The target is a DUF2793 domain-containing protein from Rhizobium. Its site is a patch of strands and neighbouring loops that presents aromatic, aliphatic and proline side chains alongside several charged ones.

Target sequence: MALPAFTVTCGYAGSSAARYASHSLLGRLVWQEAPSTGVASTNSAPDINDASGAAIFRARATADSWLSYGKSANSAGTIRVPIPANTDVDVYPEPGDKFMWQAA

The starting design is a helical minibinder of 75 residues: SEEDADINFGKLDLDMIRRVLAIVRRRREERGGPDPLIDADIAQVELMLRLAEDPATYKMLAPQLKRIWRRYARQ

All structures and binding outcomes here come from prediction, and none has been measured.

The target's strands contribute S65, W66, I79 through I83, and V89 to the site, and its loops add S22, D64, P84, T87, D88 and A104. The binder faces this surface with helices 2 and 3. Each variant makes a substitution in the running best, initially the starting design, and is compared with it.

L47F, in helix 2, sharply decreases predicted affinity. The leucine sits among target D64, P82, I83 and P84, and with phenylalanine the binder has no reliably modelled position. The larger, rigid ring probably does not fit this space, and L47 stays.

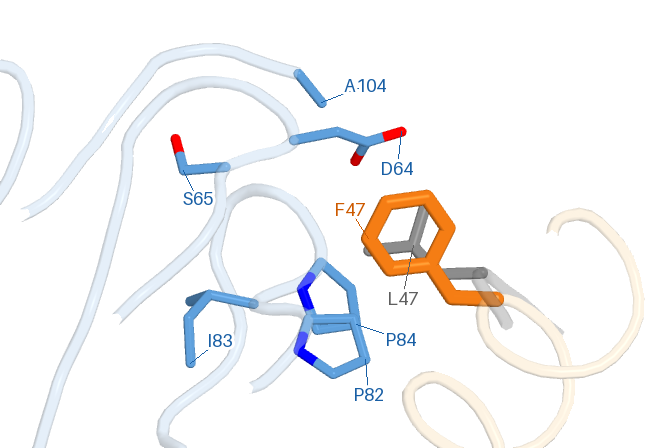
L47F near target D64, P82, I83 and P84, with the old side chain in gray, the new one in orange and target residues in blue. Only one of the repeated predictions is pictured each time, with dashes for its possible hydrogen bonds; the discussion ignores those that don't recur across predictions.

M16Q, in helix 1, leaves predicted affinity about the same. Neither side chain keeps steady contact with the target, although the binder shifts. Binder L37 gains a backbone hydrogen bond to target H23, and binder I38 and Q44 gain packing against target H23 and P82, respectively. Meanwhile, binder L61 leaves target W66 and binder Q64 leaves target V81. These changes may offset one another, and the substitution is not kept.

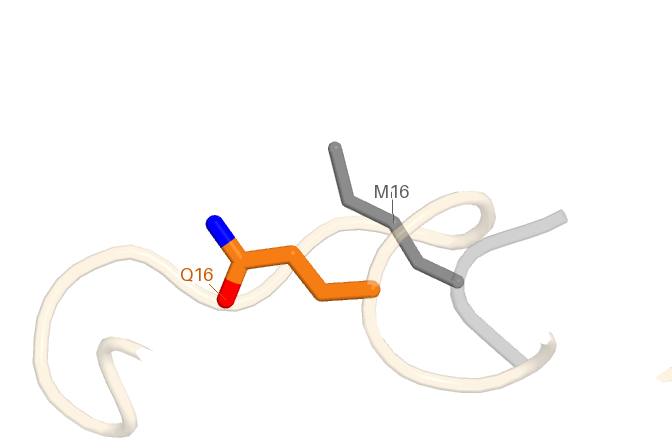
M16Q, with no target residue close enough to be drawn.

With A40E, in helix 2, the design is a much poorer predicted binder. The alanine only grazes target T87 and D88, and the glutamate variant yields no dependable complex. A longer side chain may crowd this loop, and its negative charge could also repel target D88. Alanine is retained.

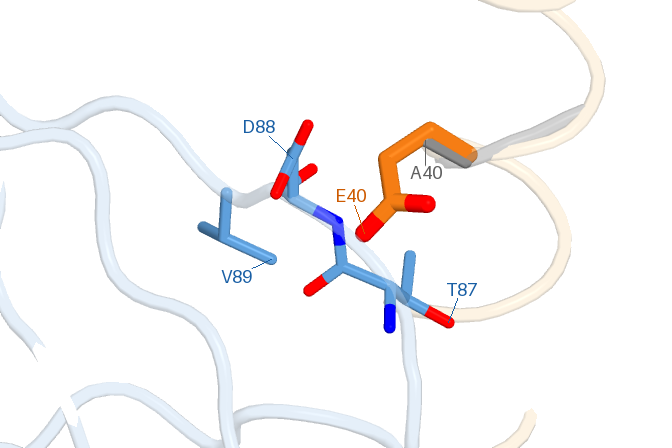
A40E laid onto the earlier design's pose, beside target T87, D88 and V89.

Predicted affinity decreases with L37N, also in helix 2. The leucine rests against target H23, whereas the asparagine variant cannot be placed with confidence. A short polar side chain may replace that packing poorly in this design, so L37 remains.

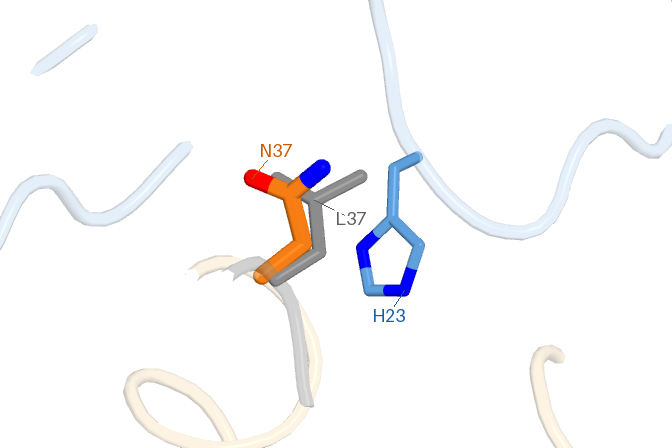
L37N beside target H23.

L51Y makes a far poorer predicted binder. This helix 2 leucine lies against target W66 and P82, and with tyrosine the binding mode becomes uncertain. Those rings offer a largely nonpolar surface, where the added bulk and hydroxyl of tyrosine are plausibly hard to accommodate. The substitution is dropped.

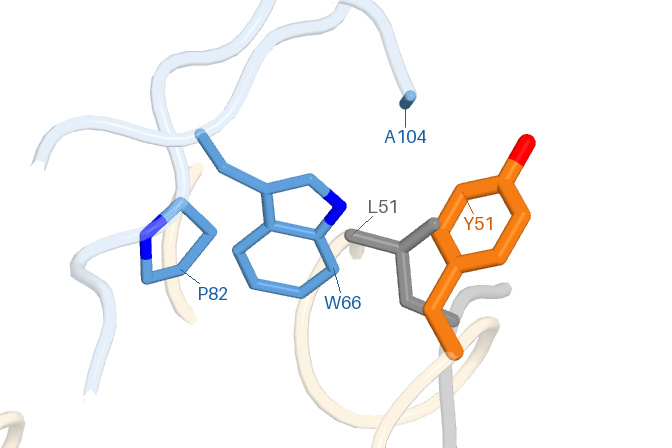
L51Y with target W66, P82 and A104.

L47I causes a large decrease in predicted affinity. Leucine's contacts with target D64 and P82 through P84 give way to an unresolved arrangement. Isoleucine is the same size but branches closer to the backbone and is less favorable in a helix. Together with L47F, this suggests that the position needs leucine's shape as well as its hydrophobicity, and leucine stays.

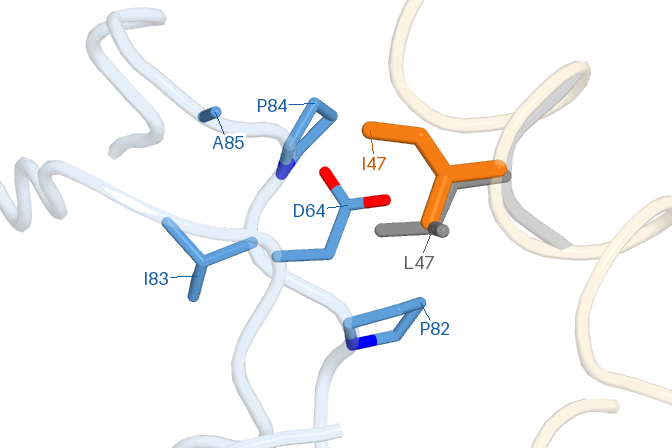
L47I superimposed on the earlier design's pose, among target D64, P82, I83 and P84.

The helix 3 variant R71Q is a poorer predicted binder. Arginine donates a hydrogen bond to the backbone of target S22 and leans on target H23, while the glutamate-length amide of glutamine gives no trustworthy placement. It may be too short to reach that loop in the same way. R71 is kept.

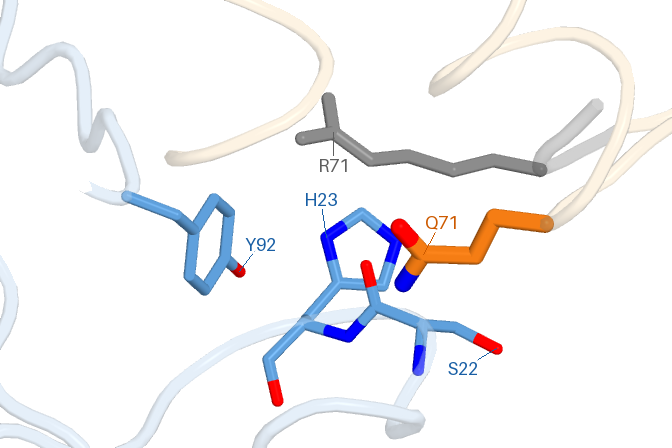
R71Q laid onto the earlier design's pose, near target S22, H23 and Y92.

Predicted affinity holds roughly steady with R67D, in helix 3. The arginine only brushes target Y69 and the aspartate has no lasting contact, while binder M60 picks up packing against target W66. The charge reversal is probably tolerated because the position is peripheral. The starting design is still the running best.

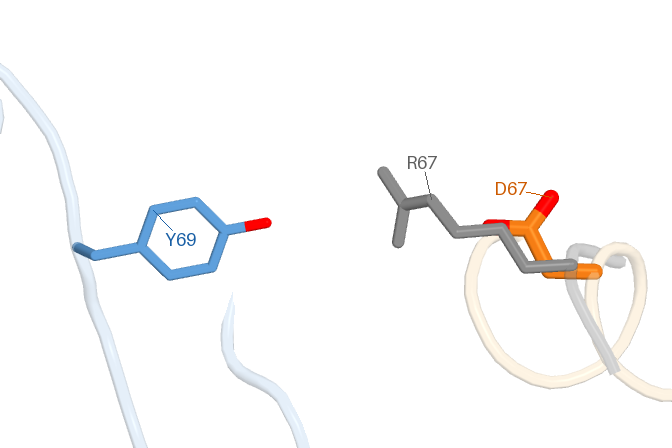
R67D near target Y69.

Q64H, in helix 3, increases predicted affinity. The binder's glutamine touches target V81. Histidine keeps that contact, extends to target P82 and forms a hydrogen bond with the backbone of target R80. Its ring offers both a flat face and polar nitrogens, which likely suits a strand presenting nonpolar side chains and accessible backbone. Elsewhere, binder M60 gains contact with target W66, and binder Q44 loses target V89. This variant becomes the running best.

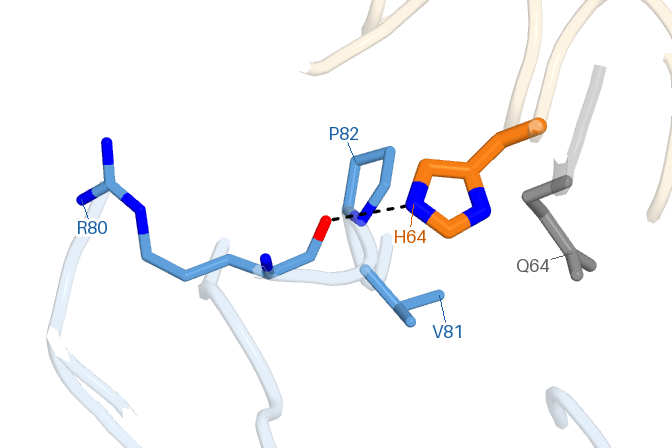
Q64H with target R80, V81 and P82.

L47F, now on the H64 background, again gives a much poorer predicted binder. Where leucine nestles between target D64 and P82 through P84, phenylalanine leaves the complex ill defined. The change in helix 3 apparently does not make up for a poor fit in helix 2, and L47 is retained.

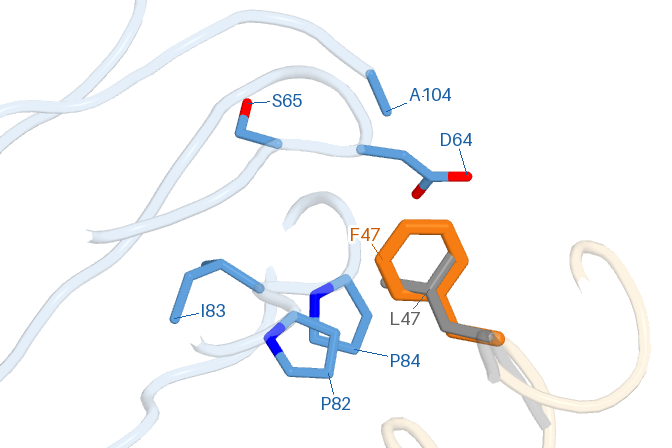
L47F near target D64, S65, P82, I83 and P84.

L37Q makes little difference to predicted affinity. In the running best, the leucine only skims target A21 and S22. Glutamine settles against target H23, and binder Q44 regains target V89. The contrast with L37N could reflect glutamine's longer reach or leucine's smaller role on this background. The substitution is not carried forward.

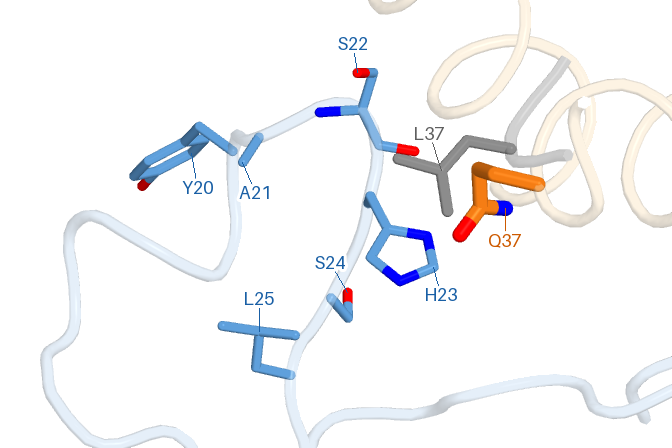
L37Q alongside target residues Y20 through L25.

With A40Y, predicted affinity decreases steeply. Alanine sits at the edge of contact with target T87 and D88, and tyrosine produces no convincing bound arrangement. Since both an acidic and an aromatic replacement fare badly, limited room is the simplest shared explanation. A40 stays.

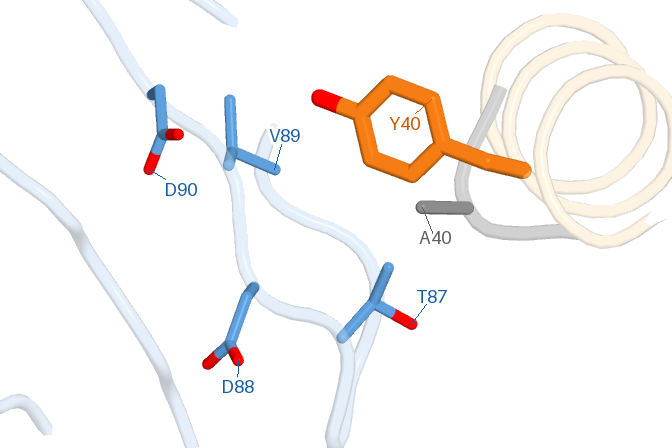
A40Y beside target T87, D88, V89 and D90.

M60F, in helix 3, yields a better predicted binder. Methionine and phenylalanine both lie against target W66 and R80, and in the variant binder T57 also meets target W66. A rigid aromatic ring may cover the tryptophan and the long arginine side chain more effectively than flexible methionine does. The running best is now M60F+Q64H.

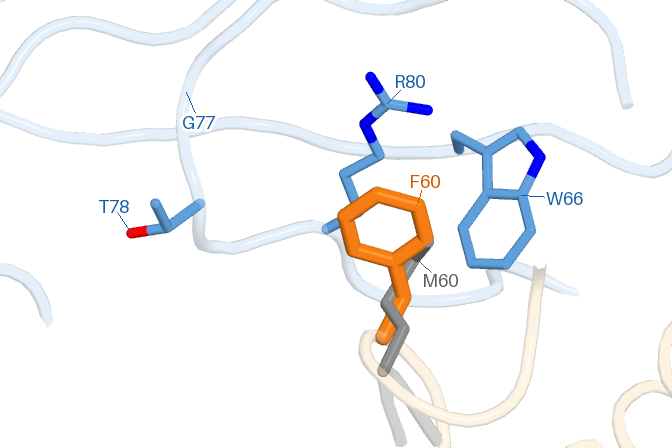
M60F with target W66, G77, T78 and R80.

The reversion H64Q decreases predicted affinity. Glutamine holds on to target V81 but gives up the packing against target P82 and the hydrogen bond to the backbone of target R80. Binder Q44 recovers target V89, which apparently does not compensate. Histidine therefore still matters with F60 present, and it is kept.

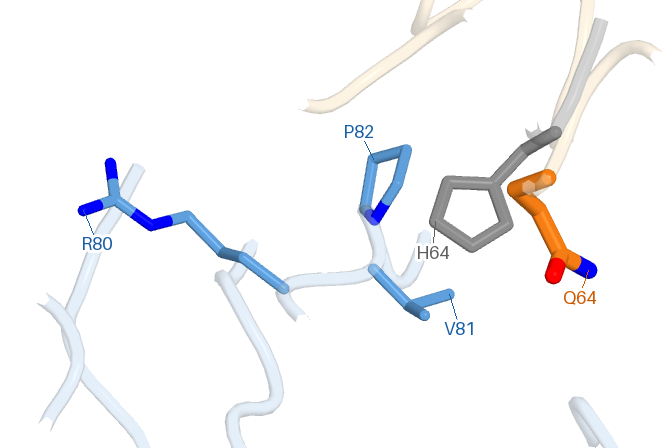
H64Q next to target R80, V81 and P82.

R50M, in helix 2, is a far poorer predicted binder. Arginine forms a salt bridge with target D64, and the methionine variant has no well-defined position on the target. Methionine is long but uncharged, so the loss of a partner for the aspartate is the likely cause. R50 remains.

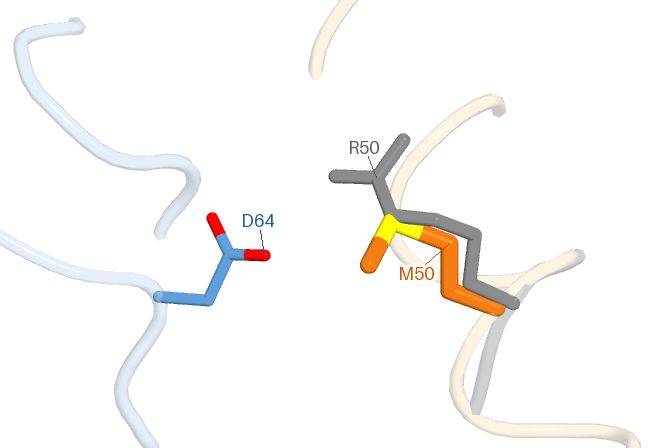
R50M overlaid on the earlier design's pose, beside target D64.

Predicted affinity increases with T57N, in helix 3. Threonine and asparagine both contact target W66, and the contacts do not explain the gain. The substitution joins the running best.

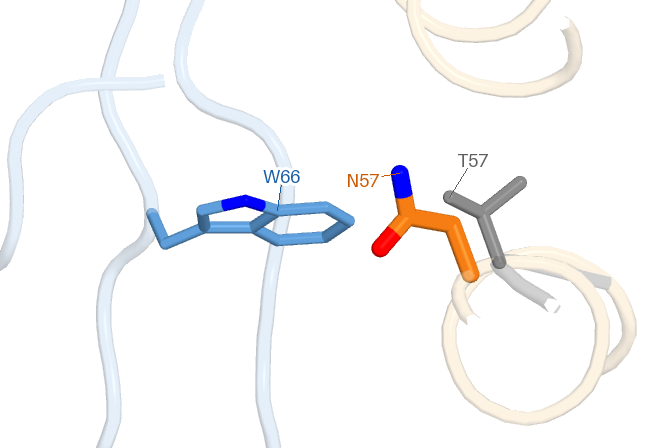
T57N beside target W66.

L37H leaves predicted affinity essentially unchanged. The leucine has only a glancing contact with target S22. Histidine lies against target H23, and binder R71 gains packing against target S22. As with L37Q, added contact with this loop brings no clear benefit, and leucine is retained.

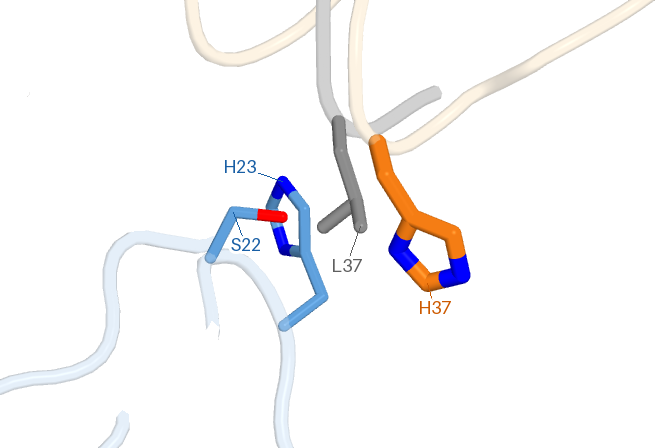
L37H near target S22 and H23.

The best design overall is T57N+M60F+Q64H, a far better predicted binder than the starting design, with a confidently modelled interface.

Final sequence: SEEDADINFGKLDLDMIRRVLAIVRRRREERGGPDPLIDADIAQVELMLRLAEDPANYKFLAPHLKRIWRRYARQ

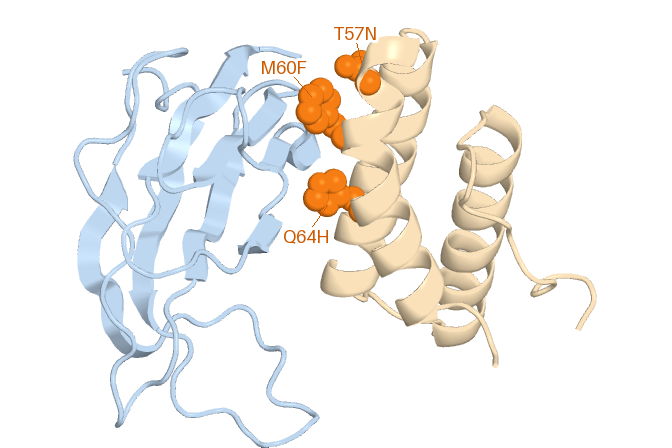
The whole final complex, with the target in pale blue, the binder in pale orange and the side chains of T57N+M60F+Q64H as orange spheres.

The predictions favor a binder that fits closely over target W66 and the stretch from R80 to P84, supported by well-placed polar contacts. On helix 2, they favor leucine at 47 against target D64 and P82 through P84, leucine at 51 against target W66, and a positively charged arginine at 50 to pair with target D64. Position 40 does best with a small side chain, alanine. Binder A43, Q44 and M48 add packing around the target's prolines, with Q44 also hydrogen bonding to the backbone of target P82, although no variant tests these positions.

On helix 3, the predictions favor an aromatic phenylalanine at 60 against target W66 and R80, asparagine at 57 beside target W66, and histidine at 64 to combine packing with a hydrogen bond to the target backbone. Binder L61, also untested, adds to the cover over target W66. Arginine is preferred to glutamine at 71 in the starting design, though it is not among the final contacts.

The substitutions to avoid are bulky residues at 40, phenylalanine or isoleucine at 47, tyrosine at 51, and loss of the charge at 50. Binder positions 16 and 67 tolerate the replacements tried. Position 37 accepts glutamine or histidine on the later backgrounds without predicted gain, while asparagine there decreases the predicted affinity of the starting design.